# An antibody Fv against a SMODS-associated and fused to various effectors domain-containing protein

An arginine projecting from a helix is the most distinctive residue of this site, offering both a positive charge and a long side chain to lie against. The target is a SMODS-associated and fused to various effectors domain-containing protein from unclassified Caudoviricetes.

Target sequence: MTQTPPTVYVVQENPRINYTPAEKFGIVKFLTADEYSPSQHSIRNKRILEDVIRGLANFDPDRDYIVLSGNPIVMSFAFSLVLQRKGYLKALWYQSMDRDYVEVSFNPRTVLDLAD

Starting Fv: VH: EVKLHQSGAELVNPGASVKISCKAPGYSLTVFAMEWVKQRPGHGLEWIGEIIHGWDYRNYNEKFKDKATFTADTSSNTAYMQLSSLTSDDSAVYYCAKGDLLYWGQGTTVTVSS VL: DIELTQSPSSMYASLGERVTITCKASQDVKYEVNWFQQKPGKSPKTLIYHARYLADGVPSRFSGSGSGQDYSLIISSLEFEDMGIYYCLQNFYRPATFGGGTKLELK

Co-folded model of the target and the binder:
């Protein structure tokens, strides 16, 4: 083996979700298990965002995936970090009918280029 | 392939500062984190902290926040750790590492003399 | 900080023996456990990452298992080159923390 296997980032773990179907895409890695909340003390929310920063530092948009799940604020933050540096990413979207994940490429530049 | 190469051994006086370098040829420091670890016989290993240069982010273990300072130079792909106000307790081997402590440098021995 | 209790602290084993080293975390660390080997005067060499994945270039006699708070490094058949000190670490919570080490010596 001459390359690092893909990592499937689950930004916020939900213990009620079975992530086994995502394992075919790579190593499932959780960034935080804590719940982000507007009513919570800002120190906890800051720690959650710092966990995302650290966890995505080694994200490779050509190799790795982000699972579309969890709190929308934390997910938006995660997308912003990756897009700021790389401009695109691959996401995994759970399809309840198939009980499986589908890969979705997310590249804002492609959309912007097509607009004209 | 990641190869981390650290600067050579340092013999320094108490109260001085030392700056340890860690080079990562072939990889941009703007795309990965660098972590630093201290190892002393009888005291085990201690995580000093991390720098994610591309996000202007530094996180220090509380134990080392007044001791260590992380910087990076993207033009040379070199990360630095400066240790200040050296005492005999700072005599140790210091490692840089990346990839969530997956890849380790060869270590830099710092000896604080009297 | 997350405490990692590594057992045993030292051991003697024969060539070909199956060796198991354990690491217990004070909290669930979500599989973010690495195992590394350190030989005298050398830098750490990662054997296992994310609890069970073999690092590149590491012989297949090494394996890892575990979940939650309890993790293990297994050497299926000990070889002479496997002498050294083995450590676990957790990297889910900051600061990252390390086990106390297991010195492995041949009988």

At the outset this arginine, Arg54, meets VH Glu50, VH Tyr57 and VL Arg94. Binder residues carry the label VH or VL, and unlabeled residues are the target's. Numbering runs sequentially along each chain. All structures and effects on binding described here are computational predictions, not experimental measurements.

## VL D56Y

VL Asp56, in CDR-L2, grazes Met1 and Thr2. The tyrosine mutant ranks lower than the starting Fv and is dropped. The ring finds no lasting partner, and the acid may be better suited to the target's amino terminus.

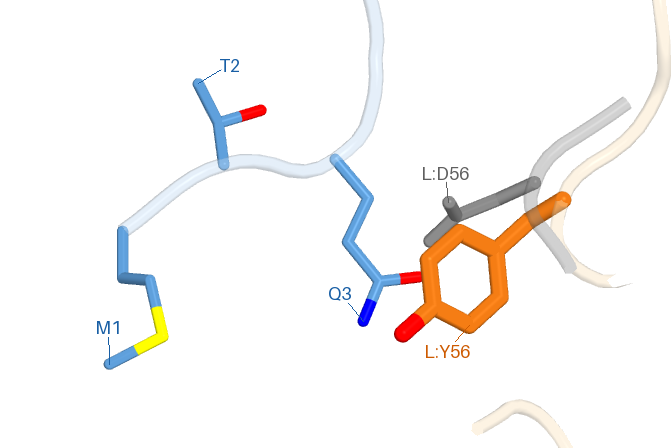
VL D56Y near Met1, Thr2 and Gln3, with the old side chain gray, the new one orange and target residues blue. Each close-up shows one of several predicted models, with close polar atoms joined by dashes; the text counts only contacts that most of the models share.

## VH I52F / VL E32D

VH Ile52 rests on Ile53 and Ala57, while VL Glu32 lies against Lys29. The double mutant ranks about level and is not kept. The phenylalanine reaches Ala57 and Arg85, the shorter acid only brushes Lys29, and VH Glu50 loses its salt bridge to Arg54. New VL contacts with Thr2 and Pro5 may offset the losses.

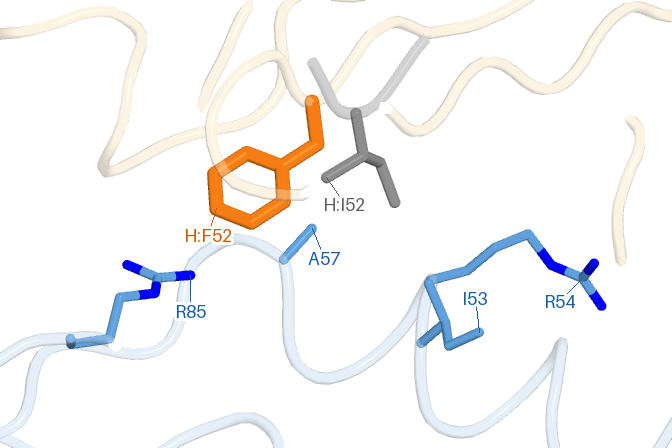
VH I52F beside Ile53, Arg54, Ala57 and Arg85.

## VH L29S

VH Leu29, in CDR-H1, has no consistent contact with the target. The calculation favors serine, and this mutant becomes the working design. The serine only skims Arg85, but VH Trp55 trades its contact with Arg85 for a hydrogen bond to Gln84, and VH Asp100 gains a hydrogen bond to Asn58. The benefit is probably indirect, arising as the loops resettle.

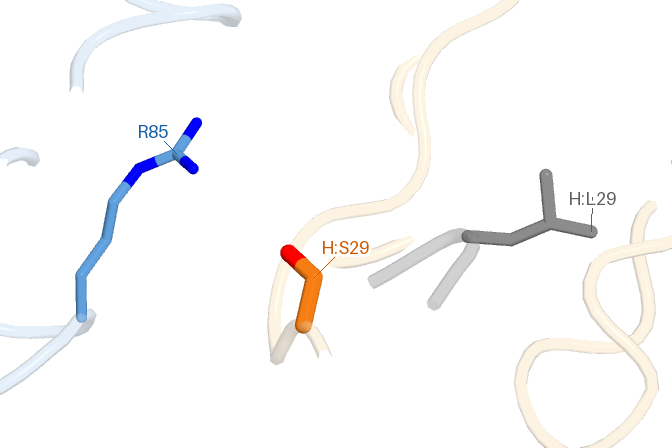
VH L29S near Arg85, with the old binder laid onto the new pose.

## VH I52D

Aspartate replaces the CDR-H2 isoleucine that covers Ile53 and Ala57. This mutant is expected to be a far weaker binder and is discarded. No reliable arrangement of the complex emerges, so its contacts are unknown. A likely cost is stripping water from a charge pressed against nonpolar side chains.

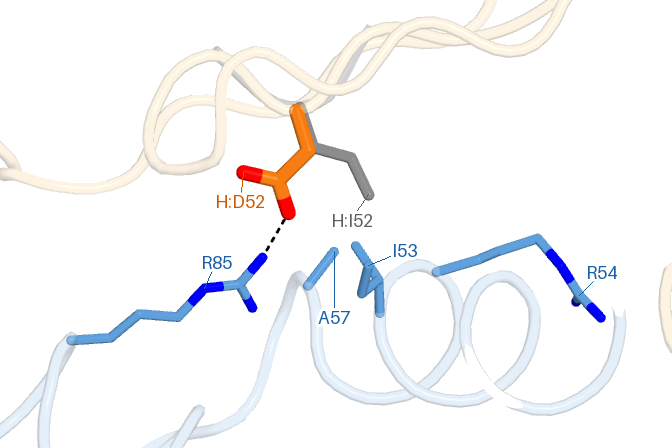
VH I52D with Ile53, Arg54, Ala57 and Arg85.

## VH A33L/G99N

VH Ala33 in CDR-H1 lightly touches Ala57, as VH Gly99 in CDR-H3 does Asn58. The pair ranks higher, and both swaps join the working design.

The leucine settles on Ala57, while the asparagine stays at the edge of Asn58. Arg54 gains salt bridges from VH Glu35 and VH Asp100 and contact with VH Ile52, although the hydrogen bonds from VH Tyr57 to Arg54 and VH Asp100 to Asn58 disappear. Fuller enclosure of the arginine plausibly explains the gain, but neither swap can be credited alone.

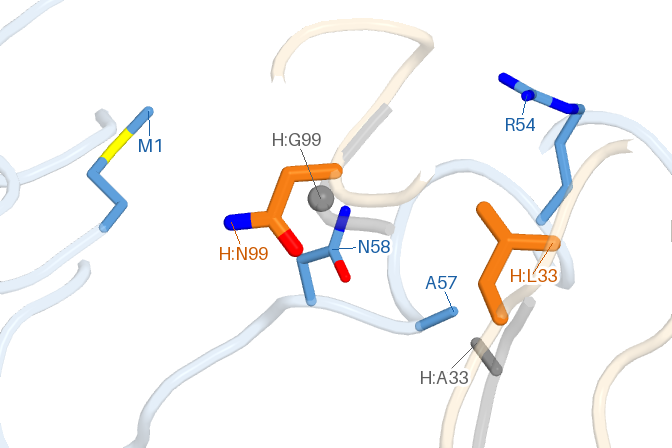
VH A33L/G99N with Met1, Arg54, Ala57 and Asn58.

## VL Y53S

VL Tyr53, in CDR-L2, leans on Ile27 in a target strand. Serine is disfavored by the calculation, so the tyrosine stays. The small side chain scarcely reaches Ile27, and a salt bridge between VL Arg52 and Glu23 is lost too. The ring seems to cover the isoleucine and help position its own loop.

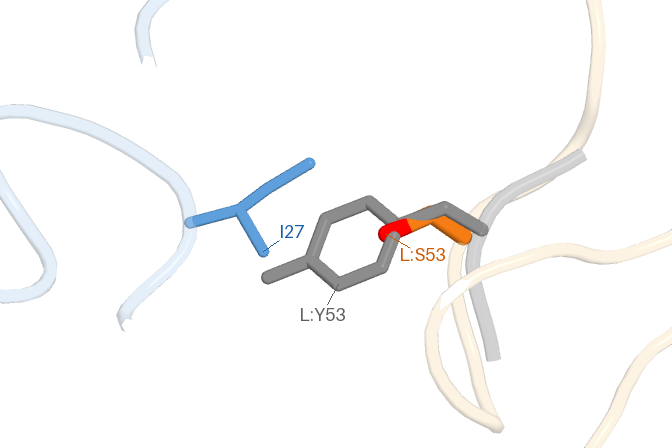
VL Y53S beside Ile27.

## VH Y57F

VH Tyr57, in CDR-H2, lies across the target's Glu50, Ile53 and Arg54. Removing its hydroxyl leaves the ranking essentially unchanged, and the swap is not adopted. Phenylalanine still meets Glu50 and Ile53 but leaves Arg54, and VH Leu33 comes off Ala57. The hydroxyl appears to be dispensable.

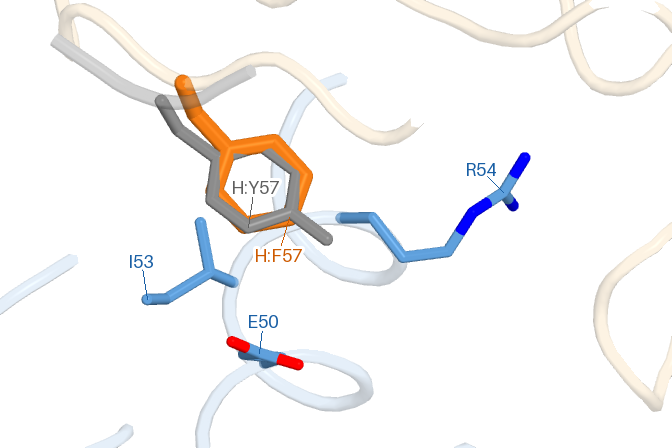
VH Y57F against the target's Glu50, Ile53 and Arg54.

## VL R94D

VL Arg94, in CDR-L3, forms a salt bridge with Asp51 and presses against Arg54 despite their like charges. With aspartate here, the Fv is expected to be a weaker binder, and the arginine is retained. The acid hardly reaches Arg54 and cannot pair with Asp51. Arg54 also loses its bridge to VH Glu35 and its contact with VH Ile52. These losses apparently outweigh any relief from repulsion.

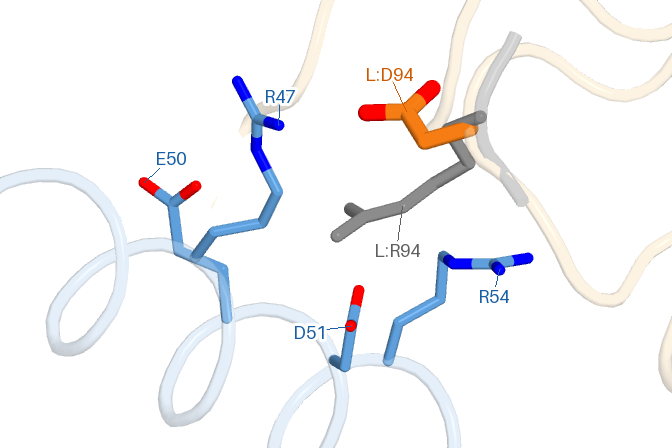
VL R94D among the target's Arg47, Glu50, Asp51 and Arg54.

## VH I52V

VH Ile52 now contacts Ile53, Arg54 and Ala57, and valine shortens it by one carbon. The mutant is favored by the calculation and becomes the working design. Valine keeps Arg54 and Ala57 but releases Ile53, while VH Leu33 leaves Ala57. Lost contacts do not explain a gain, though a compact, still nonpolar side chain may fit more easily.

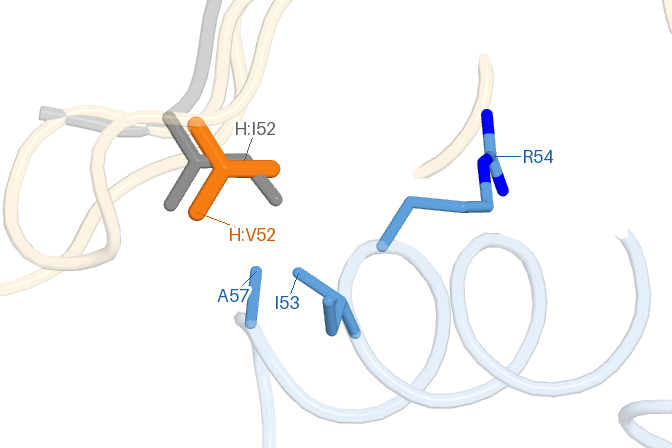
VH I52V beside Ile53, Arg54 and Ala57.

## VH S28T

VH Ser28, in CDR-H1, has no regular partner on the target. Threonine ranks about the same and is not carried forward. It also stays clear of the target, which probably accounts for the result, although VL His50 loses contact with Lys29.

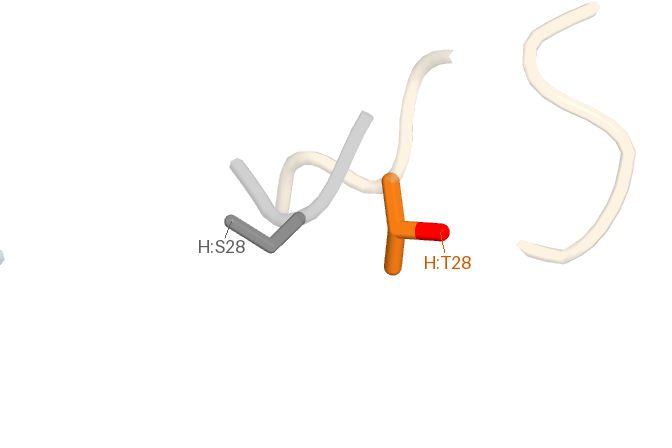
VH S28T, with no target residue close enough to be drawn.

## VL R94W

Tryptophan replaces the VL arginine that pairs with Asp51 and flanks Arg54. The calculation disfavors this swap, leaving the working design as it is. The indole rests on Arg47 instead of either former partner. As with aspartate, the missing bridge to Asp51 is a likely cause.

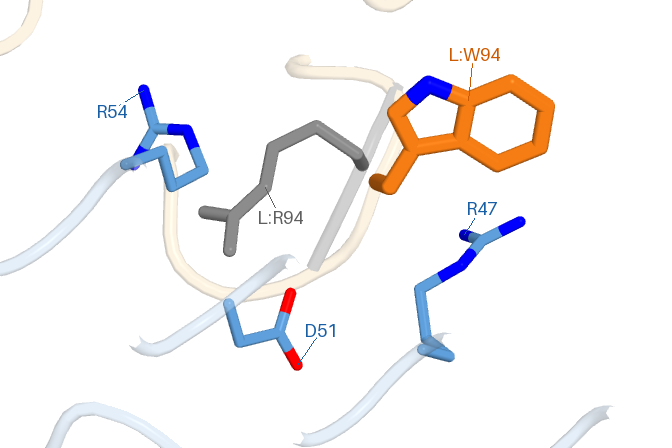
VL R94W with Arg47, Asp51 and Arg54.

## VL K30Y

VL Lys30, in CDR-L1, lies along Glu13 and forms a salt bridge with it. Tyrosine is neither favored nor disfavored, so the lysine remains. The ring contacts Glu13 and the target's Ala33, and this added surface may compensate for the lost charge pair.

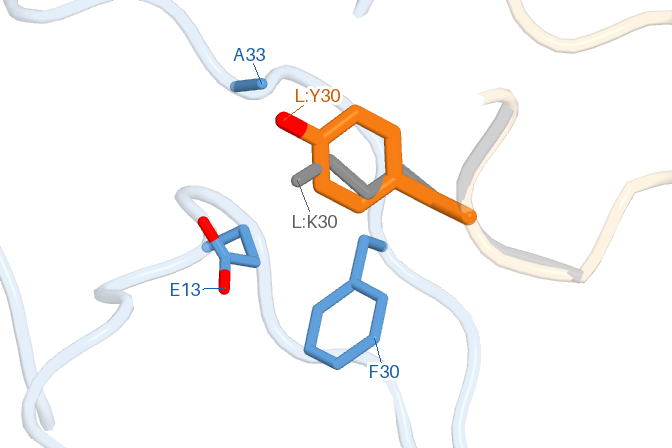
VL K30Y near the target's Glu13, Phe30 and Ala33.

## VH F32Y/H53L

In the working design, neither VH Phe32 in CDR-H1 nor VH His53 in CDR-H2 holds a lasting contact. Predicted binding hardly moves, and both swaps are set aside. The tyrosine brushes Ala57 and Asn58 while the leucine stays unengaged, suggesting that both positions are peripheral.

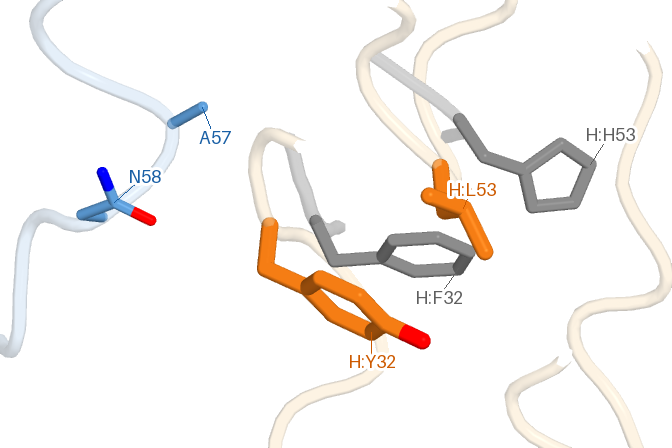
VH F32Y/H53L near Ala57 and Asn58.

## VH L33R/D100G

VH Leu33 now rests against Arg54, and VH Asp100 bridges to Lys29 and Arg54. The double mutant ranks far lower and is rejected. Its complex cannot be modelled with confidence. Adding a positive charge while removing an acid probably spoils the match to these basic residues, though the share of each swap is unknown.

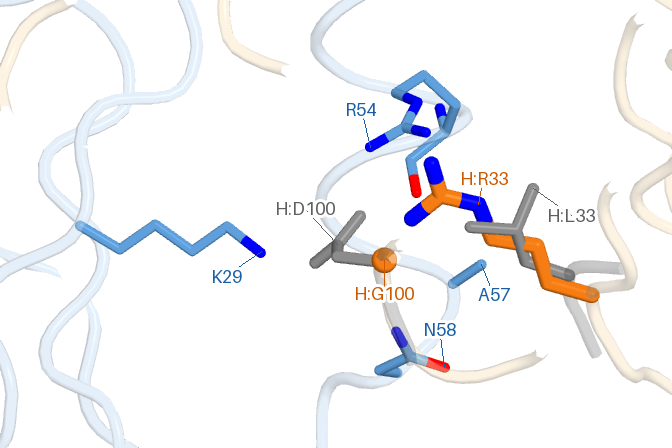
VH L33R/D100G laid onto the earlier design's pose, with Lys29, Arg54, Ala57 and Asn58.

## VH F32Y

VH Phe32, still without a steady partner, changes to tyrosine on its own. The mutant ranks alongside the working design and is not kept. The tyrosine merely grazes Ala57, so its hydroxyl seems to add little.

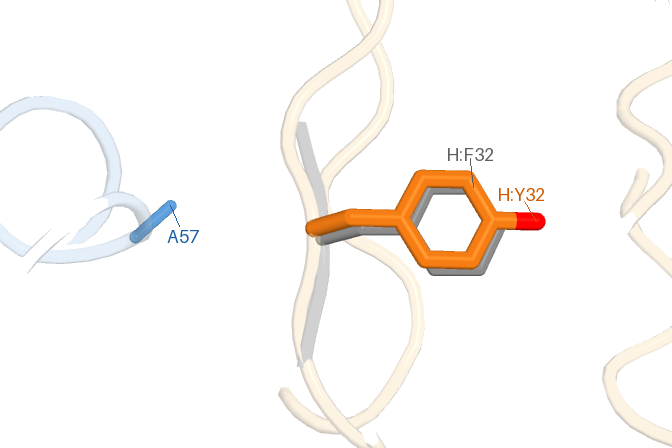
VH F32Y near Ala57.

## What the target wants

The best design overall carries VH L29S/A33L/I52V/G99N with VL unchanged. It is expected to be a far stronger binder than the starting Fv, and its interface is predicted with confidence.

Final Fv: VH: EVKLHQSGAELVNPGASVKISCKAPGYSSTVFLMEWVKQRPGHGLEWIGEIVHGWDYRNYNEKFKDKATFTADTSSNTAYMQLSSLTSDDSAVYYCAKNDLLYWGQGTTVTVSS VL: DIELTQSPSSMYASLGERVTITCKASQDVKYEVNWFQQKPGKSPKTLIYHARYLADGVPSRFSGSGSGQDYSLIISSLEFEDMGIYYCLQNFYRPATFGGGTKLELK

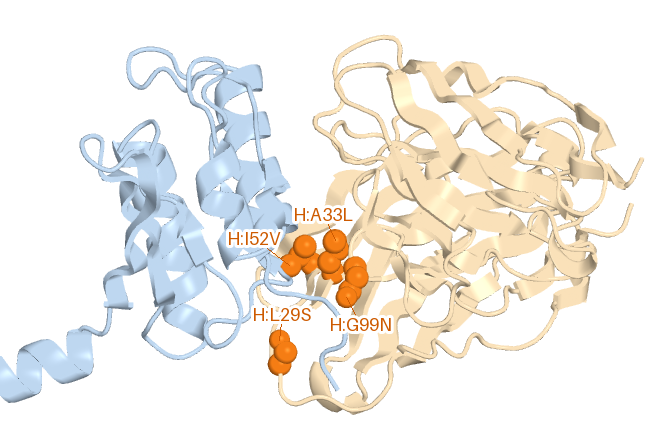
The final complex, with the target pale blue, the binder pale orange and side chains that differ from the start as orange spheres.

The predictions favor surrounding Arg54 with acids at VH 35, 50 and 100, supported by leucine at VH 33, a compact nonpolar residue at VH 52 and an aromatic ring at VH 57. Nearby, VH Trp55 covers Ile53, Leu56, Ala57 and Leu81, and VL Arg94 pairs with Asp51. Serine is favored over leucine at VH 29, while the support for VH Leu33 and VH Asn99 applies to them as a pair.

Along the target's strand and the adjoining loop, the modelled interface relies on rings: VL Tyr49, VL His50 and VL Tyr53 on Ile27, and VL Phe92 on Phe30 through Ala33. The calculation disfavors aspartate at VH 52, serine at VL 53, tyrosine at VL 56, aspartate or tryptophan at VL 94, and arginine at VH 33 combined with loss of the acid at VH 100.